# Substitutions in a nanobody against a bacterial GIY-YIG domain-containing protein

The target, a bacterial GIY-YIG domain-containing protein: MQDEARIWSLYVIECDDGSCYTGISPDPVKRYENHCAGRGAAYTRSHKPRALLVSEPVGTYSEALRREWQVKRLSKAAKQKFVLDPGALPPPPEDGRTCLGRKRR

The starting nanobody, numbered sequentially along its chain: QVQLVESGGGLVQVGGSLRLSCVVSGSTFSTYTMGWYRQAPGKRREMVADISSSGITIYAGSVKGRFTISRDNAKKTSYLQMNNVKPEDTGVYYCRLYDDSDYWGQGTQVTVSS

Co-folded model of the target and the binder:
């Protein structure tokens, strides 16, 4: 499995106020370093990163975006469970409709 | 040509220890994040640990406190120290070099016996 196409990962950062920031990146630990240095996002400039909690490989950029949407809509309690065991959360449906809102059916 | 070669796998008893190595050739190595992943039969490949070029690490929750990732830039080698192993640690372990094209080794089998 050498020379594979780039894999995007979902990551979760714990901030110093206990809140979480969710994002996607092909290199989550490097992205986390940028967040710590103030070169990440407005949220993590205002809410100082404390720890990188999750680095979950997802797949293509589109797949990672759908996973990001799924994780961002989790309740605080569900996100805490996700952080402990990301594999327990099933992937979003492949039809794509749920990432923009509820499916009609 | 970038190549990653894992070694150190094998049979280990529950509660035992094992050290995996990943030697990288054809890369500067020192500027890239290195990772260890594993895959059990019938399951998705999962992240075990990553280490950045500056030494920042992350671990899967299931291995935190038991496994340690490290690197030796002079030897272009990444290590995974596995302590207090459990049956669920059984699987094929792959190292990963994070660059624009992601590179993976061929894997080394770890089997935890009771």
């Amino acid at each position: 499995m050498q020379d594979e196409a780039r894999i995007w990962s979902l990551y979760v950062i714990e901030c110093d106020d206990g809140s979480c920031y969710t994002g996607i990146s092909p290199d989550p630990v490097k992205r986390y370093e940028n967040h710590c240095a103030g070169r990440g996002a407005a949220y993590t400039r205002s809410h100082k990163p404390r720890a990188l909690l999750v680095s979950e490989p997802v797949g293509t950029y589109s797949e990672a975006l759908r996973r990001e949407w799924q994780v961002k809509r989790l309740s605080k309690a569900a996100k805490q469970k996700f952080v402990l065991d990301p594999g327990a959360l099933p992937p979003p449906p492949e039809d794509g409709r749920t990432c923009l809102g509820r499916k009609r059916r | 040509q970038v190549q990653l070669v894992e070694s150190g796998g094998g049979l280990v008893q529950v509660g035992g220890s094992l050290r995996l190595s990943c030697v990288v050739s054809g890369s500067t190595f020192s500027t890239y994040t290195m990772g260890w992943y594993r895959q059990a039969p019938g399951k998705r490949r999962e992240m075990v640990a990553d280490i950045s070029s500056s030494g920042i690490t992350i671990y899967a929750g299931s291995v935190k406190g038991r496994f340690t990732i490290s690197r030796d830039n002079a030897k272009k080698t990444s290590y995974l120290q596995m302590n207090n192993v459990k049956p669920e640690d059984t699987g094929v372990y792959y190292c990963r070099l994070y660059d624009d094209s992601d590179y993976w080794g061929q894997g080394t089998q770890v089997t935890v016996s009771s």

All structures and binding effects described here were computed, not measured.

## Round 1: S101R

The binder's S101, in CDR3, only brushed the target's E4. Predicted binding after S101R was stronger, and this variant became the best design so far. The arginine merely grazed the target's Q2, so contacts did not explain the gain. Its positive charge may have suited the acidic D3 and E4 nearby.

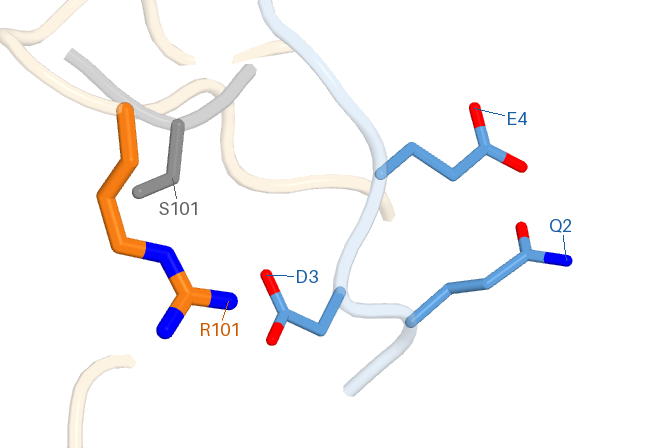
S101R beside the target's Q2, D3 and E4, with the old side chain gray, the new one orange and target residues blue. These views use one predicted model apiece and draw its polar contacts as dashes; only those that persist from model to model count as bonds in the text.

## Round 2: D102F and Y103R

In CDR3, D102 lay against the target's R6 and hydrogen-bonded to its I7 backbone, while Y103 had no lasting contact. With both substitutions, predicted binding went down, and they were dropped. F102 met the target's R6 and P26 but lost the hydrogen bond, R103 skimmed its D3, and the binder's W104 reached its M1. Either substitution could have caused the decline.

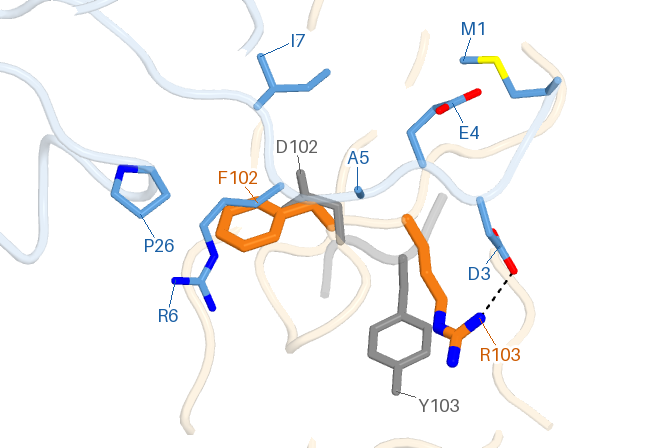
D102F and Y103R near the target's M1, D3 to I7, and P26.

## Round 3: I56T

I56, in CDR2, packed against the target's helical Y32 and E33. The I56T variant was predicted to bind less tightly than the best design so far and was set aside. Threonine added a hydrogen bond to E33 but lost Y32, and the binder's M47 lost the target's P57. Nonpolar coverage here probably mattered more than another polar contact.

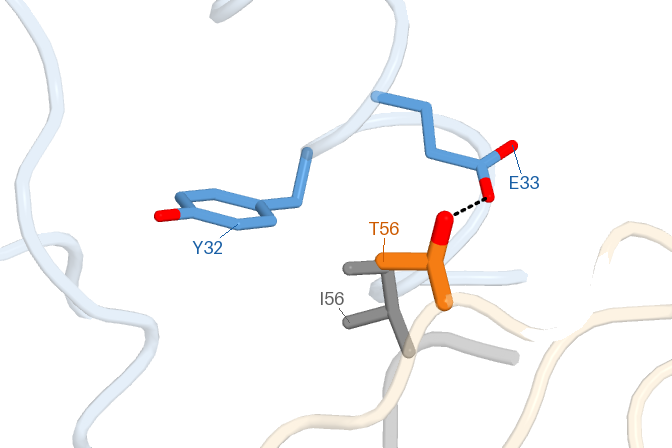
I56T with the target's Y32 and E33.

## Round 4: D50P

D50, in CDR2, rested on the target's V29. In the predictions, D50P badly underperformed the best design so far and was discarded. The variant could not be placed reliably on the target. Proline restricts the backbone and lacks an amide hydrogen, so it may have distorted the strand supporting CDR2.

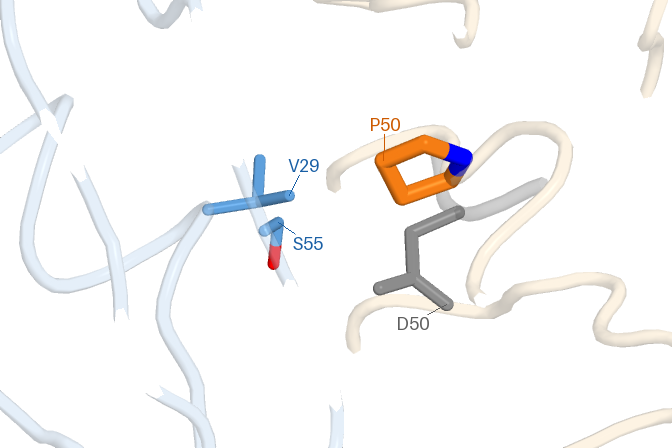
D50P near the target's V29 and S55.

## Round 5: Y103F

The binder's Y103 had no persistent contact with the target. Modelled binding after Y103F was about the same, so tyrosine stayed. Phenylalanine only brushed the target's Q2, suggesting that the hydroxyl contributed little at this peripheral position.

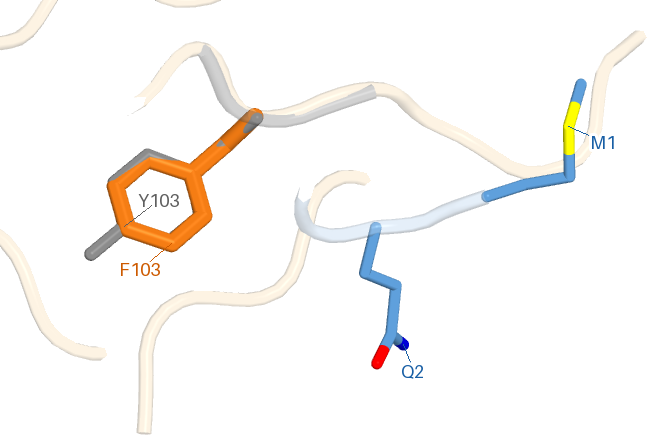
Y103F beside the target's M1 and Q2.

## Round 6: I58Y

I58, in CDR2, sat against the target's V29 and its strand residues L52, V54 and S55. With I58Y, predicted binding fell sharply, and isoleucine was retained. No dependable arrangement of the complex emerged. This largely nonpolar patch may have had no room or hydrogen-bond partner for tyrosine's hydroxyl.

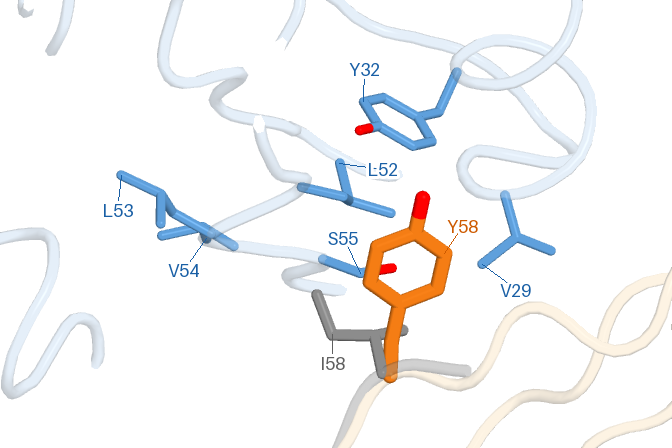
I58Y laid onto the earlier design's pose, with the target's V29, Y32 and L52 to S55.

## Round 7: R101N

The binder's R101 lightly touched the target's Q2. The R101N variant was predicted to bind far less tightly than the best design so far and was dropped. Asparagine made no lasting contact, and the binder's I58 lost the target's V29. Losing positive charge near acidic residues may have contributed, although the contacts hardly explained so large a decline.

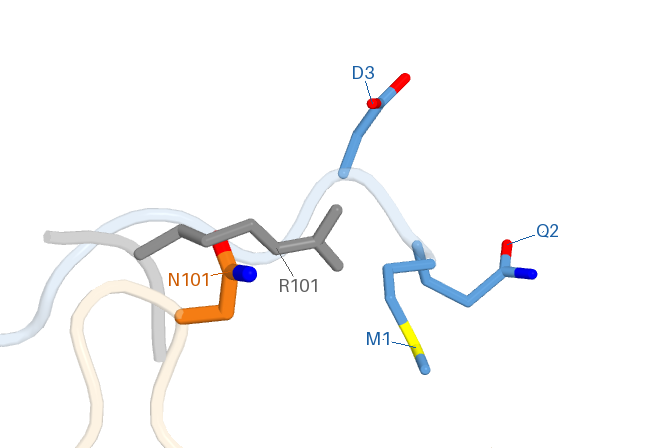
R101N near the target's M1, Q2 and D3.

## Round 8: I58E

The binder's I58 covered the target's V29, L52, V54 and S55. I58E was computed to underperform the best design so far by a wide margin and was discarded. Its position on the target was uncertain. Burying a carboxylate against leucine and valine would probably cost its hydration with little in return.

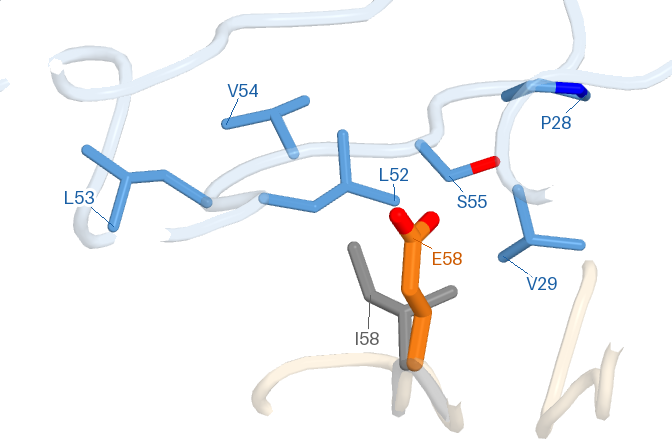
I58E laid onto the earlier design's pose, with the target's P28, V29 and L52 to S55.

## Round 9: S52N

S52, in CDR2, touched the target's V29 and hydrogen-bonded to its E33. Predicted binding after S52N was much weaker, so serine stayed. The model gave no trustworthy complex. Asparagine can also donate hydrogen bonds, but it may have been too large to fit this close to the target's helix.

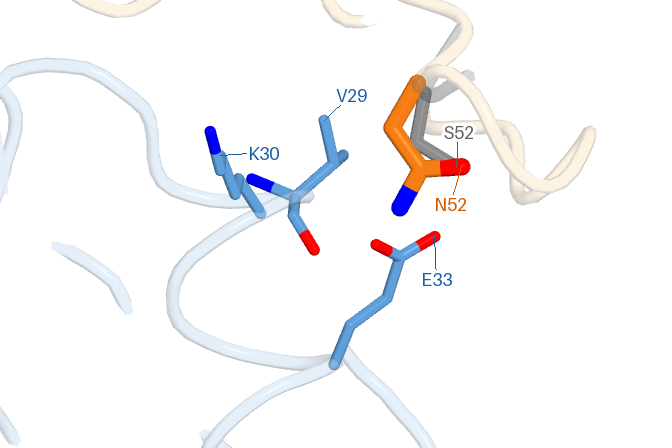
S52N laid onto the earlier design's pose, with the target's V29, K30 and E33.

## Round 10: S53F

S53, in CDR2, did not consistently touch the target. With S53F, computed binding went down, and the substitution was dropped. Phenylalanine found no partner either, although the binder's S30 gained a hydrogen bond to the target's K30. These contacts left the decline unexplained.

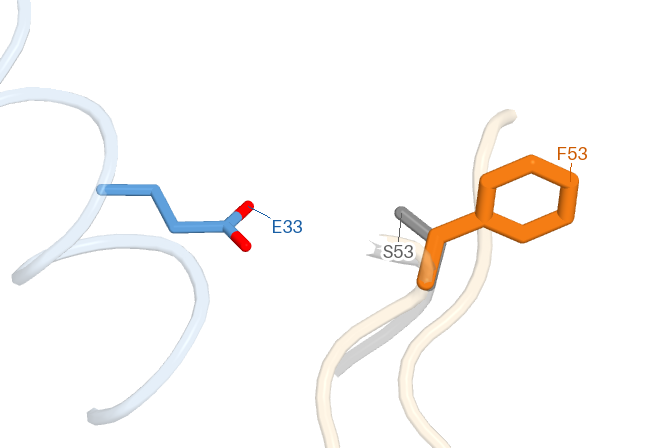
S53F near the target's E33.

## Round 11: R96V

R96, at the base of CDR3, hydrogen-bonded to the backbone of the target's I7. The R96V variant was predicted to bind far less tightly than the best design so far and was set aside. It had no convincing placement on the target. Valine's short side chain cannot donate a hydrogen bond, so the substitution may have removed an anchor or unsettled CDR3.

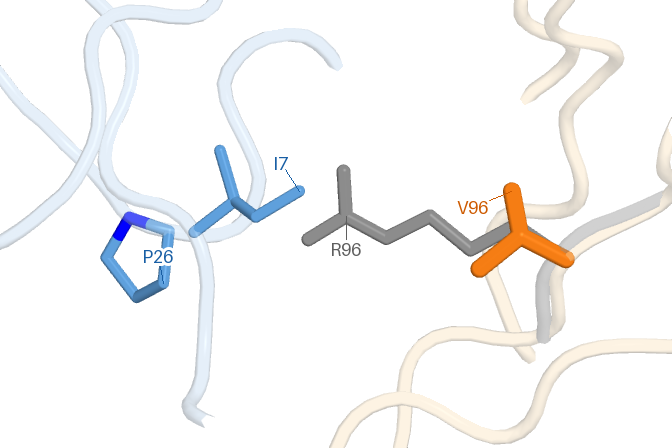
R96V laid onto the earlier design's pose, with the target's I7 and P26.

## Round 12: S54H and R101K

S54, in CDR2, hydrogen-bonded to the target's E33, while the binder's R101 grazed its Q2. The pair was predicted to perform much like the best design so far and was not adopted. H54 kept the hydrogen bond and also packed against E33, while K101 met the target's D3. Both plausibly preserved the useful chemistry, though opposing effects could have cancelled.

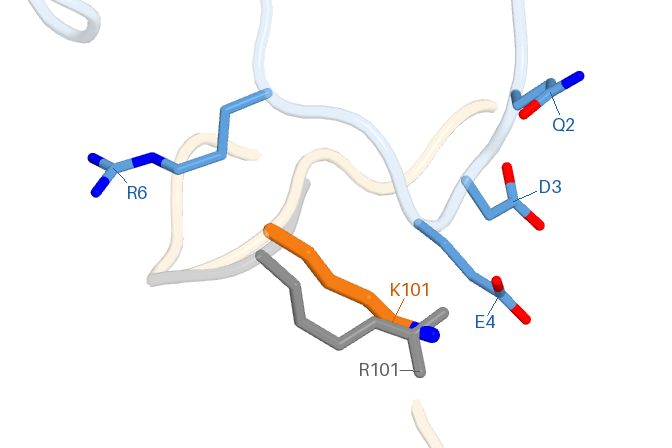
R101K with the target's Q2, D3, E4 and R6.

## Round 13: R101K

R101K alone replaced the binder's arginine that brushed the target's Q2. Modelled binding afterwards was about the same, so arginine remained. Lysine packed against the target's D3 and formed a salt bridge with it, suggesting that positive charge mattered more than any particular contact. By comparison with round 12, S54H also appeared roughly neutral.

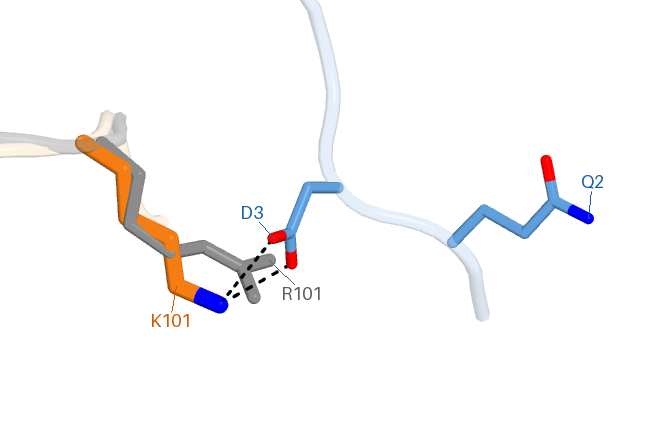
R101K with the target's Q2 and D3.

## Round 14: Y32K and D102P

The binder's Y32, in CDR1, had no stable contact, while D102 touched the target's R6 and hydrogen-bonded to its I7 backbone. With both substitutions, predicted binding went up, giving a new best design so far. K32 remained out of steady contact, and P102 packed against I7 without the hydrogen bond. Proline might have stiffened CDR3, or lysine might have improved the overall charge match, but this round could not separate them.

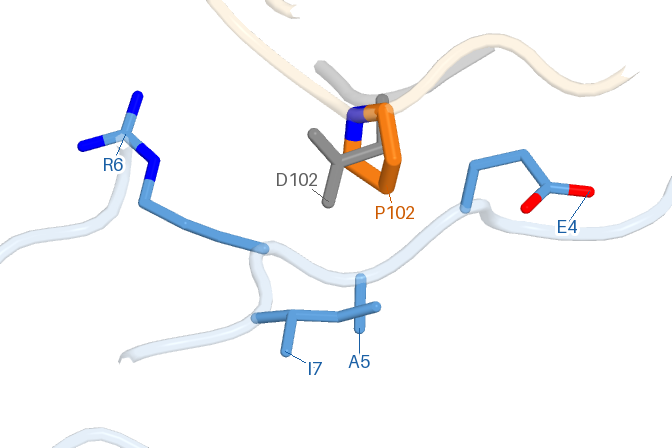
D102P beside the target's E4, A5, R6 and I7.

## Round 15: I58F

In the updated binder, I58 contacted the target's L52, V54 and S55. The I58F variant was predicted to bind more tightly than the best design so far and took its place. Phenylalanine kept those contacts and added the target's L53, probably covering the strand more fully. The contrast with I58Y pointed to the hydroxyl as tyrosine's problem, although that round used an earlier design.

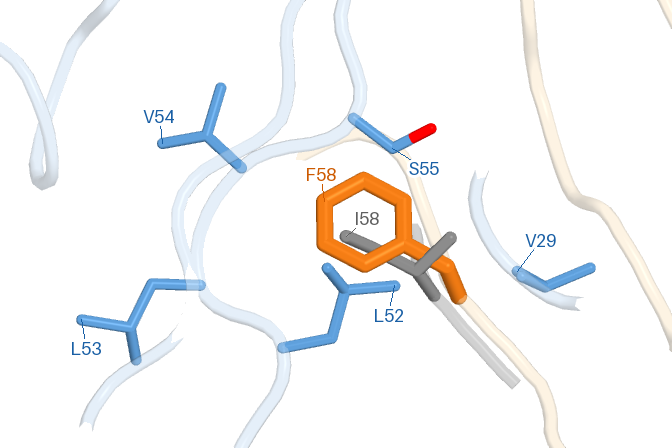
I58F against the target's V29 and L52 to S55.

## Round 16: T33W

T33, in CDR1, hydrogen-bonded to the target's D27 and packed against D27 and V29. In the predictions, T33W fell far short of the best design so far and was discarded. The variant settled into no reliable position. Tryptophan removed the hydroxyl and probably crowded a site that fitted threonine closely.

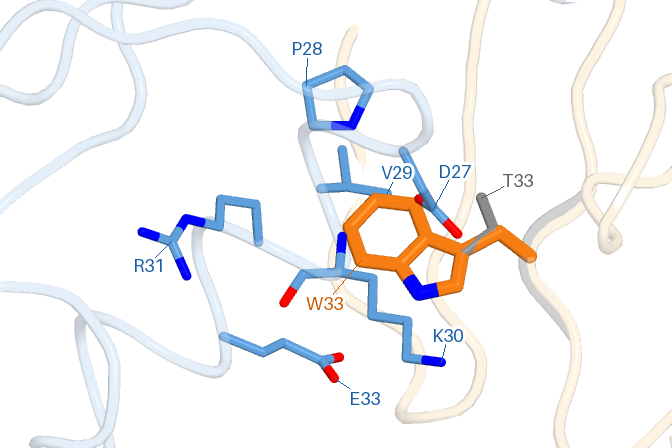
T33W laid onto the earlier design's pose, with the target's D27 to R31 and E33.

## Round 17: P102D

The binder's P102 now lay against the target's A5 and I7. Predicted binding after P102D was about the same, and proline was kept. Aspartate regained the R6 contact and I7 backbone hydrogen bond. The binder's R96 also gained hydrogen bonds to the target's I7 and P26 backbones, and Y98 reached P26. The two arrangements seemed comparable, hinting that Y32K had contributed in round 14, though it was never tested alone.

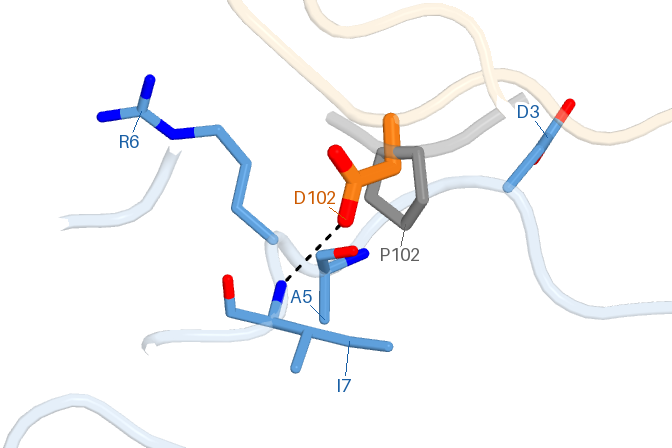
P102D with the target's D3, A5, R6 and I7.

## Round 18: R101W

By this stage, the binder's R101 had no steady target contact. With R101W, computed binding went down, so arginine stayed. Tryptophan packed against the target's A5, but this apparently did not make up for removing a positive charge near D3 and E4.

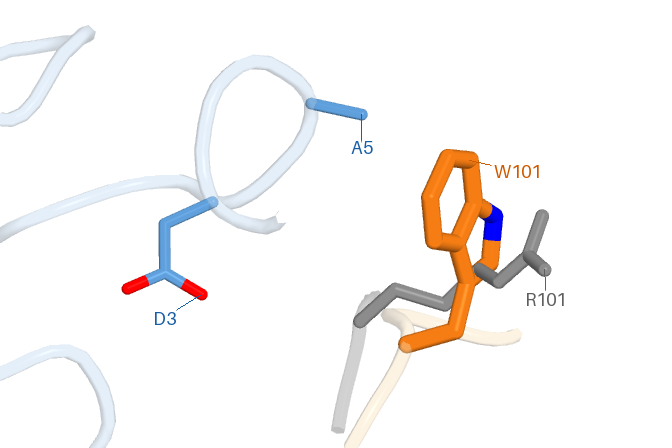
R101W near the target's D3 and A5.

## The resulting design and what the target wants

The best design overall carried Y32K, I58F, S101R and D102P. It was predicted to bind far better than the starting nanobody, with a confidently modelled interface.

Its sequence: QVQLVESGGGLVQVGGSLRLSCVVSGSTFSTKTMGWYRQAPGKRREMVADISSSGITFYAGSVKGRFTISRDNAKKTSYLQMNNVKPEDTGVYYCRLYDDRPYWGQGTQVTVSS

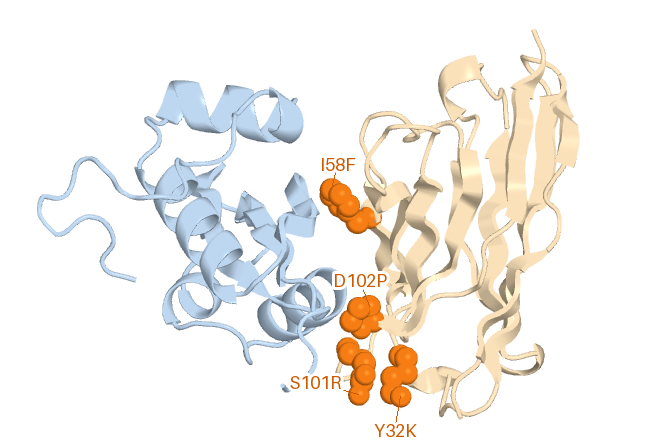
The whole final complex, with the target pale blue, the binder pale orange and side chains that differ from the start as orange spheres.

Against the target's L52 to S55 strand, the predictions favored phenylalanine at binder position 58, with isoleucine workable and tyrosine or glutamate to be avoided. The framework's Y37 and M47 covered the neighboring target P57, though neither was varied.

Around the target's D27, V29 and E33, they favored small polar side chains at binder positions 33 and 52, a hydrogen-bond donor at 54, and nonpolar isoleucine at 56, which also reached the target's Y32. The binder's D50 and Y98 completed this patch. Extra bulk at 33, 52 or 53, proline at 50 and threonine at 56 were disfavored.

Near the target's N-terminus, the predictions favored arginine or lysine at binder position 101 over serine, asparagine or tryptophan, and arginine over valine at 96. The binder's D100 held the target's R6 through a backbone hydrogen bond, and position 102 accepted proline or aspartate. Added contacts alone were a poor guide, since several variants gained them without any predicted improvement.